# Fitting a nanobody to a fungal cytoplasmic protein

A site that mixes oily side chains with charged ones poses a double problem: a binder must shield the first from water without leaving the second short of partners. The target here, a fungal cytoplasmic protein, offered such a site, with a helical tryptophan and isoleucine among loops bearing leucines, glutamates and arginines.

Target sequence: MSDTELTNHKRPLTDAVITVRCIKSFEYRTCKNLILQHVNLETTTVGDLKKLCIEKIKTTSGWKPYLNVQFDTLKLYTVAHGHKTMNLIINMEDEDDRLIYSDESAILAWIGVENETEISFFNREQYEVYKKNPDMKW

Starting nanobody: QVQLVESGGGLVQAGGSLRLSCAASGFIFNIKVIAWYRQAPGKEREWVAAILVRYGLTKYADSVKGRFTISRDNAKNTVYLQMNSLKPEDTAVYYCYVAADALYWGQGTQVTVSA

Modelled complex:
């Protein structure tokens, strides 16, 4: 990070804050935010992020209702200064899953994750059911 | 709707060169990262080179440093990977990737380097 970078990139790539929106149920719209601080975006992979989130869910008080969810999929929700999506639980503006981070070995910085990026974390099978019928009660 | 299309792959002997191109079929907003990835048979996809647009930085995997060059032609909306001094270990399907208003992957182009 250069000293001449003066805009909204005040945190270096090695020390970012990421909001992970952990979805328990699409049907009941239950989710809870996990705030990860001090994330090194230059060394952390998609797979590493999943492991970190799962460990935090297991060891942080107040997460017991989430222990039975098989969290396996990360999907971009928003980035800093990005467009906010209309769906309050998950970004559904992609029809071809192009917002899913499918490459476990990808380093976060090099796939566009930045400080203050919001990422949804959920069970893929539940998500696929939801996609077929996102239902009118939302 | 917008798709990334790679071209320029093929068969080349070790020590040779290839230039890969990646073009978008439409407009992409708010580009943050432009990258090349590759996947060899039986292996996981791996990062090769990237332009971190917000930081003005280019980065390369250690295995390709000094041999590969990523570049961008904004006028043509095209990204290139110049691959020199190719080795059989560079044999893979090469994918263009753009992180922007969405995450865009190309369908890939095969590069085969014979001994």
């Amino acid at each position: 990070m250069s000293d001449t970078e003066l805009t909204n990139h005040k945190r270096p790539l090695t020390d970012a804050v990421i909001t992970v929106r952990c979805i328990k149920s699409f049907e009941y719209r239950t989710c809870k935010n996990l705030i990860l601080q001090h994330v090194n975006l230059e060394t952390t992979t998609v797979g590493d992020l999943k492991k970190l989130c799962i460990e935090k869910i297991k060891t942080t008080s107040g997460w017991k209702p989430y222990l039975n969810v098989q969290f396996d999929t990360l999907k971009l929700y928003t980035v800093a200064h990005g467009h906010k999506t209309m769906n309050l639980i998950i970004n559904m503006e992609d029809e071809d899953d192009r917002l899913i981070y499918s490459d476990e070995s990808a380093i976060l910085a090099w796939i566009g994750v930045e400080n203050e990026t919001e990422i949804s974390f959920f069970n893929r099978e539940q998500y696929e059911v939801y996609k077929k019928n996102p239902d009118m009660k939302w | 709707q917008v798709q990334l299309v790679e071209s320029g792959g093929g068969l080349v002997q070790a020590g040779g060169s290839l230039r890969l191109s990646c073009a978008a079929s439409g407009f992409i907003f708010n580009i943050k990262v432009i990258a090349w990835y590759r996947q060899a048979p039986g292996k996981e996809r791996e990062w090769v080179a990237a332009i971190l647009v917000r930081y003005g930085l280019t980065k390369y995997a250690d295995s390709v440093k000094g041999r590969f060059t990523i570049s961008r032609d904004n006028a043509k909306n095209t990204v290139y990977l110049q691959m020199n001094s190719l080795k059989p270990e560079d044999t893979a399907v090469y994918y263009c990737y753009v992180a922007a208003d969405a995450l865009y992957w190309g369908q890939g182009t095969q590069v085969t380097v014979s001994a």

Every structure and outcome described here was predicted by computer, and none was measured. A script chose the edits, and each mutant was made from the running best and compared with it. Edited residues always belong to the binder, and numbering is sequential along each chain, not by an antibody scheme.

## CDR3 and the contacts around the target helix

Tyr55 to Asn with Leu103 to Val scored below the starting design. Tyr55, in the binding loop CDR2, had rested against target Leu13, while Leu103, in CDR3, met target Arg98, Leu99 and Tyr101. The mutant could not be placed reliably, so lost nonpolar surface is only a plausible cause.

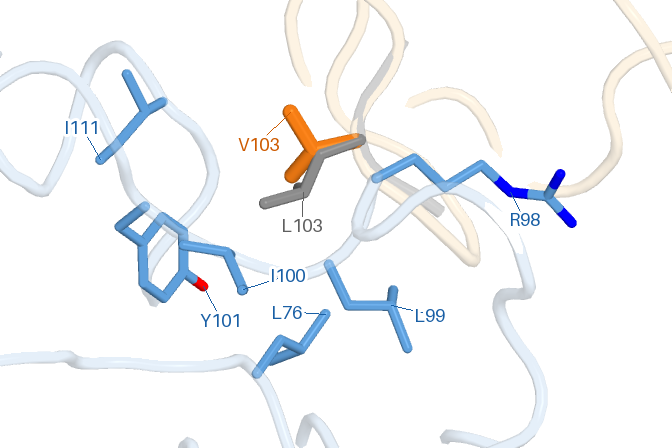
Leu103 to Val is overlaid on the earlier pose near target Arg98, Leu99 and Tyr101, with the old side chain gray, the new one orange and target residues blue. Here and below, any dashes link polar atoms that lie close in one sampled model; some don't hold up in repeat predictions, and the text doesn't count them.

Ala35 to Ser with Leu52 to Arg was strongly disfavored by the calculation. Ala35 in CDR1 had only grazed target Trp110, whereas Leu52 in CDR2 lay against target Ala109 and Trp110. No dependable pose emerged, though a charge would probably be costly on that oily patch.

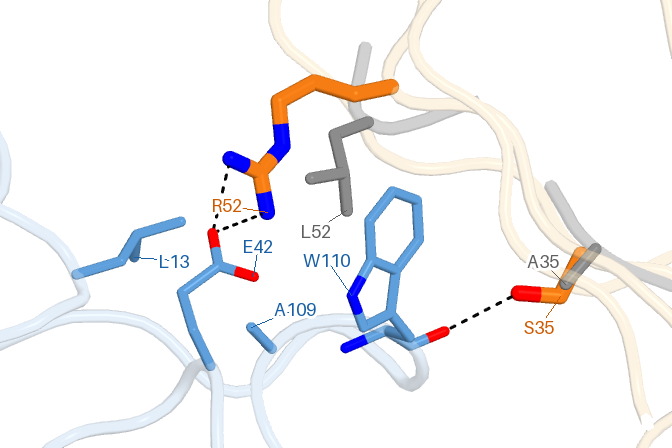
Leu52 to Arg and Ala35 to Ser are shown with target Leu13, Glu42, Ala109 and Trp110.

Val33 to Thr with Leu103 to Ile underperformed badly in silico, leaving the binding position uncertain. Val33 in CDR1 had touched target Trp110 and Gly112. Threonine replaces a methyl with a hydroxyl, and isoleucine moves leucine's branch toward the backbone; either might have spoiled the fit.

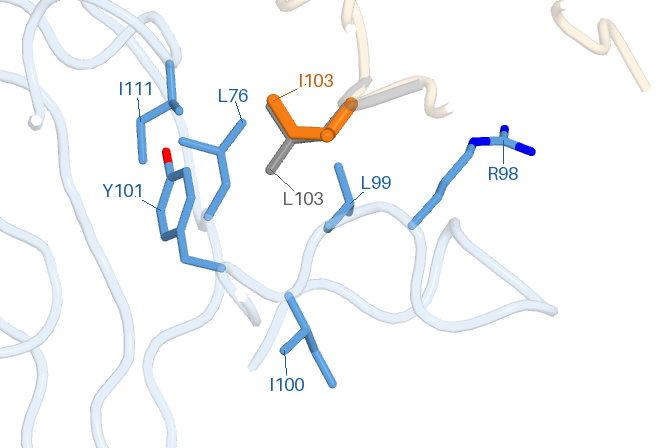
Leu103 to Ile is overlaid on the earlier pose beside target Arg98, Leu99 and Tyr101.

Lys32 to Arg scored above the starting design and became the running best. In CDR1, the lysine had simply leaned on target Glu114. Arginine formed a salt bridge with it, reached target Val79 and hydrogen-bonded to the backbone of target Ala80, suggesting that its broad guanidinium group suited a spot with several acceptors. As the pose shifted, binder Val33 gained contact with target Ile111, while binder Lys59 lost its salt bridge to target Glu42.

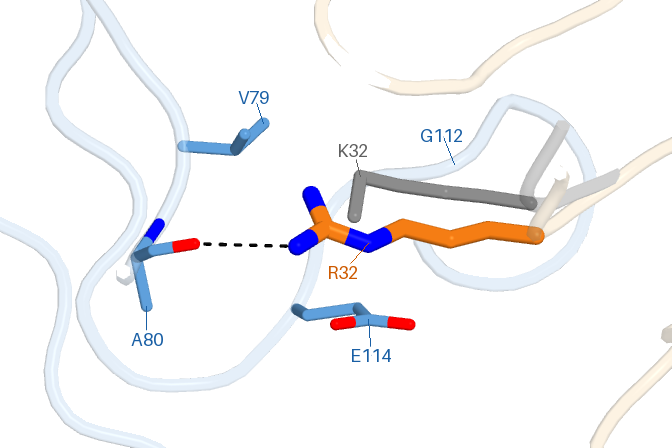
Lys32 to Arg is shown with target Val79, Ala80, Gly112 and Glu114.

Leu103 to Ile with Tyr104 to Phe was predicted to be very harmful. Leu103 had by now settled against target Leu76, Leu99 and Tyr101, with a backbone hydrogen bond to target Arg98, while Tyr104 had no regular partner. That casts suspicion on the isoleucine, but there was no trustworthy pose to check.

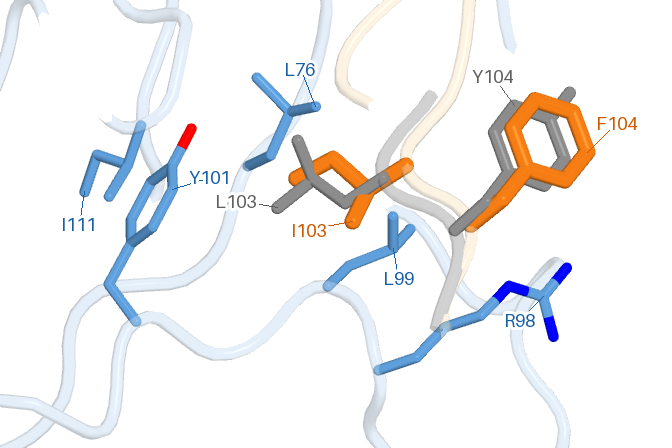
Leu103 to Ile and Tyr104 to Phe appear with target Leu76, Arg98, Leu99 and Tyr101.

Leu52 to Met with Leu103 to Ile scored far below the running best and gave no reliable pose. Leu52 had been touching target Trp110. Both replacements were hydrophobic, so shape or flexibility presumably mattered at one position or both.

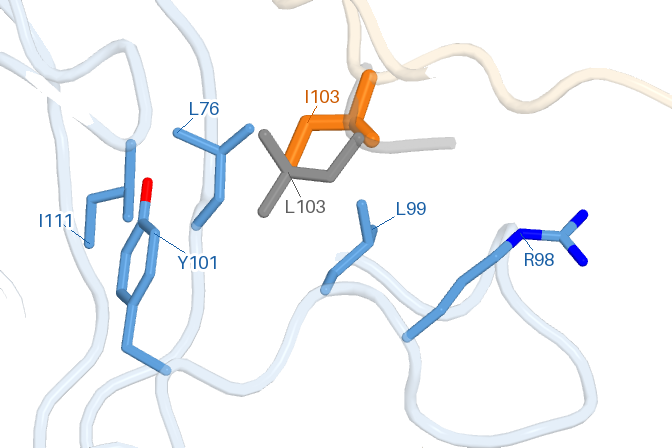
Leu103 to Ile appears among target Leu76, Arg98, Leu99, Tyr101 and Ile111.

Ala50 to Gln with Leu52 to Gly was heavily disfavored by the calculation. Both original CDR2 residues had bordered target Trp110. Glutamine may have crowded the ring, or glycine left it exposed, but the mutant's placement was too uncertain to tell.

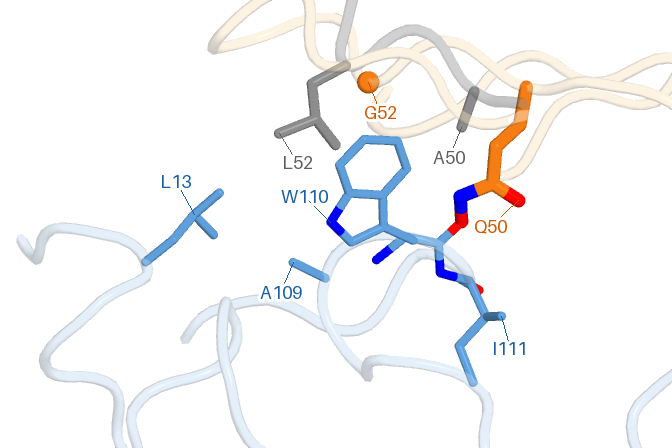
Ala50 to Gln and Leu52 to Gly are shown with target Leu13, Ala109, Trp110 and Ile111.

## The Glu114 loop and the neighboring helix

Ala35 to Gly with Arg54 to Asn outperformed the running best in silico, and both edits were carried forward. Position 35 had no lasting contact before or after. Arg54 in CDR2 no longer held its original salt bridge to target Glu114, and the shorter asparagine hydrogen-bonded to that glutamate.

The pose shifted too. Binder Arg32 lost its bonds to target Ala80 and Glu114 but gained one to the backbone of target Gly112, and binder Lys59 recovered its salt bridge to target Glu42. Asn54 offers the more visible explanation, although neither edit was tested alone.

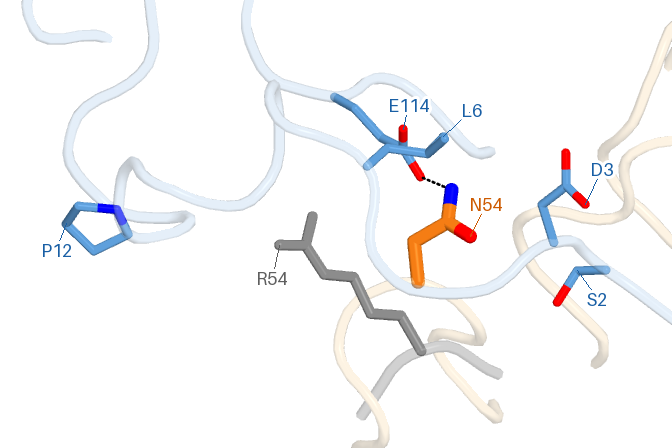
Arg54 to Asn is shown with target Leu6, Pro12 and Glu114.

Ala99 to Val with Ala102 to Val, both in CDR3, scored far below the new running best. Position 99 moved from target Ile111 to Gly112, and position 102 from target Arg98 to His83. The added bulk may have displaced the binder, whose Val33 left target Trp110.

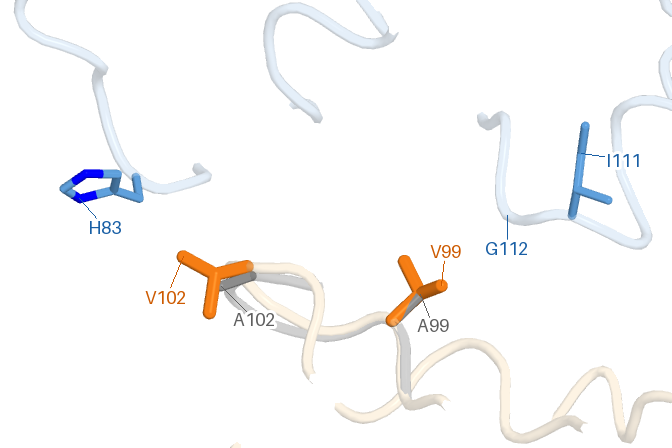
Ala99 to Val and Ala102 to Val appear near target His83, Ile111 and Gly112, with the old binder overlaid on the new pose.

Leu52 to Trp was predicted to be very harmful. The larger ring kept contact with target Trp110, reached target Leu13 and Ala109, and hydrogen-bonded to the latter's backbone. Elsewhere, however, binder Tyr97 stopped resting on target Trp110, and binder Leu103 lost its backbone bond to target Arg98. Local gains apparently came at the expense of the wider fit.

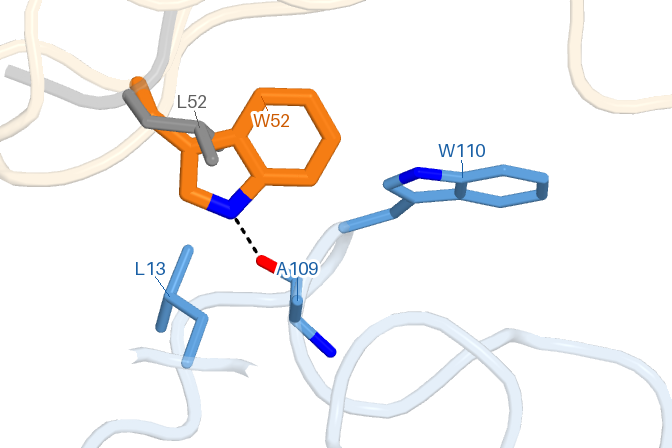
Leu52 to Trp is shown with target Leu13, Ala109 and Trp110.

Arg32 to Leu with Tyr97 to Leu underperformed in silico. Leu32 stayed beside target Val79 but lost target Glu114 and the hydrogen bond to target Gly112. In CDR3, Leu97 touched target Ile111, where tyrosine had lain against target Trp110 and bonded to its backbone. Leucine's side chain cannot form such bonds, and new contacts from the binder's N-terminus seemingly did not compensate.

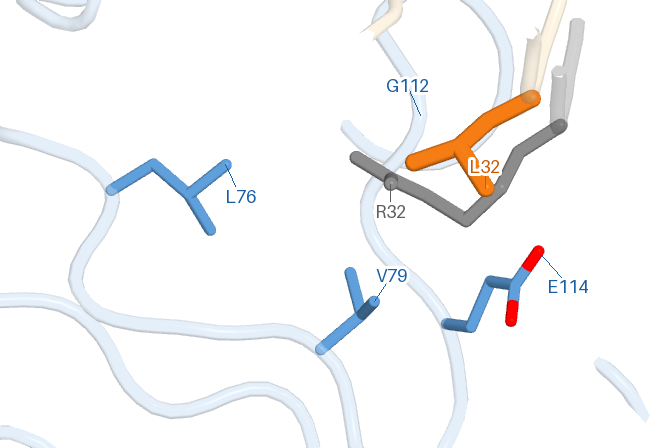
Arg32 to Leu appears with target Leu76, Val79, Gly112 and Glu114.

## The target loops facing CDR2 and CDR3

Leu57 to Met with Ala102 to Tyr was strongly disfavored by the calculation. Either residue at CDR2 position 57 only brushed target Leu13. Tyr102 left target Arg98 for His83 and Glu93, hydrogen-bonding to the glutamate. In the shifted pose, binder Leu103 lost target Tyr101, Ile111 and its backbone bond to Arg98, suggesting that bulk at 102 unseated its neighbor.

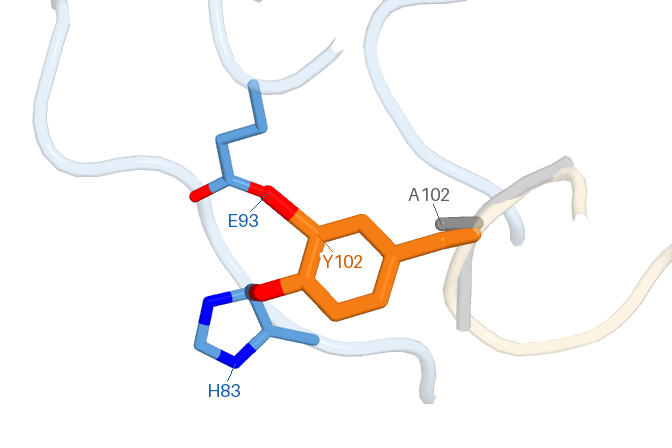
Ala102 to Tyr appears near target His83 and Glu93, with the old binder overlaid on the new pose.

With Asn54 to Thr and Tyr55 to Gly, the mutant scored far below the running best. Thr54 gave up the hydrogen bond to target Glu114 and merely skimmed target Lys10. Glycine replaced none of tyrosine's contacts with target His9, Leu13 and Glu114. The pose moved, probably because this end of CDR2 had lost its footing.

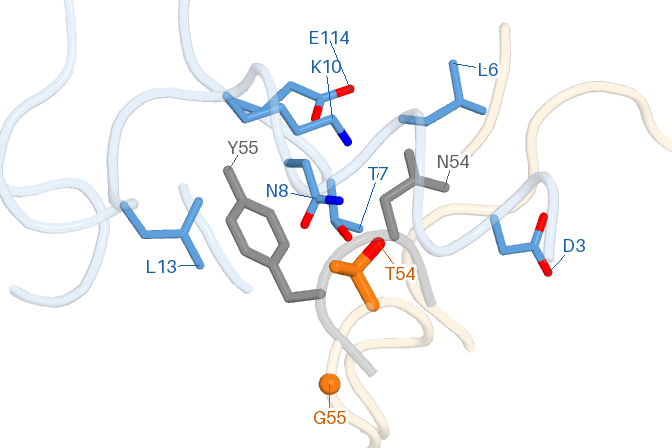
Asn54 to Thr and Tyr55 to Gly are shown with target Lys10, Leu13 and Glu114.

Arg32 to Asn with Tyr55 to Phe underperformed severely in silico. Both original residues had contacted target Glu114. Asparagine lacks arginine's reach and charge, and phenylalanine lacks tyrosine's hydroxyl, but without a credible pose the cause remained open.

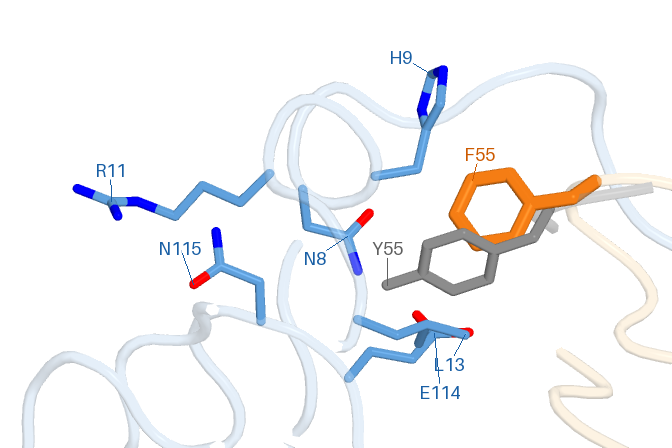
Tyr55 to Phe is overlaid on the earlier pose near target His9, Arg11, Leu13 and Glu114.

Asn54 to Asp with Ala102 to Ser was predicted to be harmful. Aspartate put a negative charge beside target Glu114 in place of a hydrogen-bond donor, making repulsion a likely contributor. In the shifted pose, Ser102 only grazed target Arg98 and Leu99, whereas alanine had sat against the arginine.

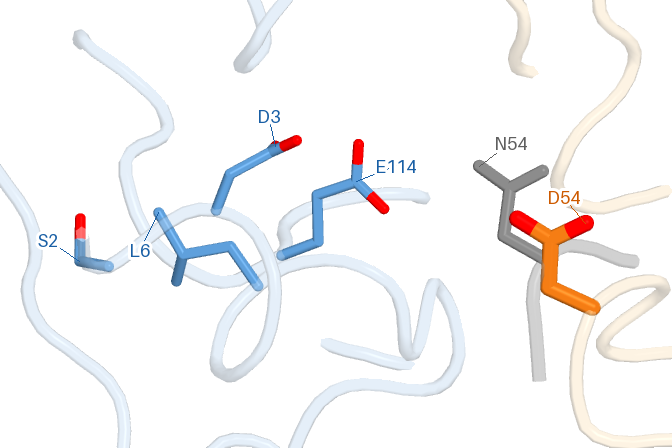
Asn54 to Asp is shown with target Ser2, Asp3, Leu6 and Glu114.

Phe29 to Gly with Asp101 to Leu was favored by the calculation and became the running best. Position 29 in CDR1 had no persistent target contact in either form. In CDR3, Asp101 had scarcely reached target Leu99, while leucine nestled against target Leu76 and Leu99. Matching hydrocarbon to hydrocarbon plausibly outweighed some lost contact at binder Leu103, though the glycine may also have contributed.

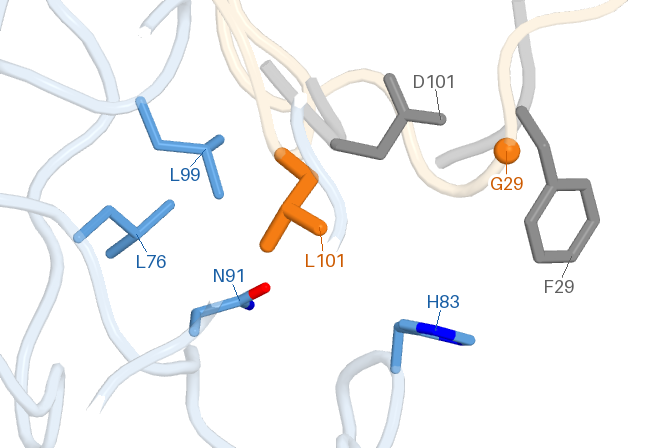
Asp101 to Leu and Phe29 to Gly appear with target Leu76, His83, Asn91 and Leu99.

Leu57 to Ile with Leu103 to Phe scored far below that design. Position 57 stayed at the fringe of target Leu13, and Phe103, like leucine, touched target Ile111 and made a backbone bond to target Arg98. However, binder Leu52, Ala99 and Leu101 lost target Leu13, Ile111 and Leu76, respectively, perhaps to accommodate the ring.

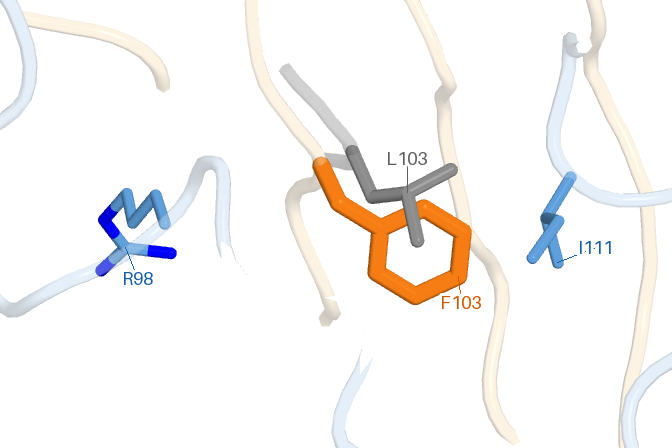
Leu103 to Phe is shown with target Arg98 and Ile111.

## The interface as a whole

The overall best design carried Phe29 to Gly, Lys32 to Arg, Ala35 to Gly, Arg54 to Asn and Asp101 to Leu. It scored far above the start, and its interface was predicted with confidence.

Final nanobody: QVQLVESGGGLVQAGGSLRLSCAASGFIGNIRVIGWYRQAPGKEREWVAAILVNYGLTKYADSVKGRFTISRDNAKNTVYLQMNSLKPEDTAVYYCYVAALALYWGQGTQVTVSA

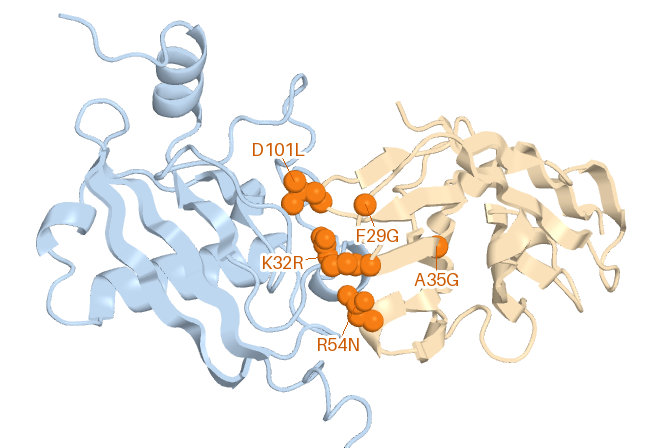
The final complex is shown with the target pale blue, the binder pale orange and side chains that differ from the start as orange spheres.

The predictions favor a close, largely nonpolar fit around target Trp110, supplied by binder Val33, Trp47, Leu52 and Tyr97, with the tyrosine also bonding to the target backbone. In CDR3 they favor small alanines at 99 and 102, a leucine at 101 against target Leu76 and Leu99, and a leucine at 103 beside target Ile111. Around target Glu114 they favor arginine at binder position 32, a neutral amide at 54 and tyrosine at 55, while binder Lys59 pairs with target Glu42.

They argue against an acid facing target Glu114, extra bulk at binder positions 99 and 102, and replacing binder Leu52 or Leu103, even with other hydrophobic residues. Most of these preferences came from paired edits, so they are less certain than the two tested alone: arginine at 32 was predicted to be helpful, and tryptophan at 52 very harmful.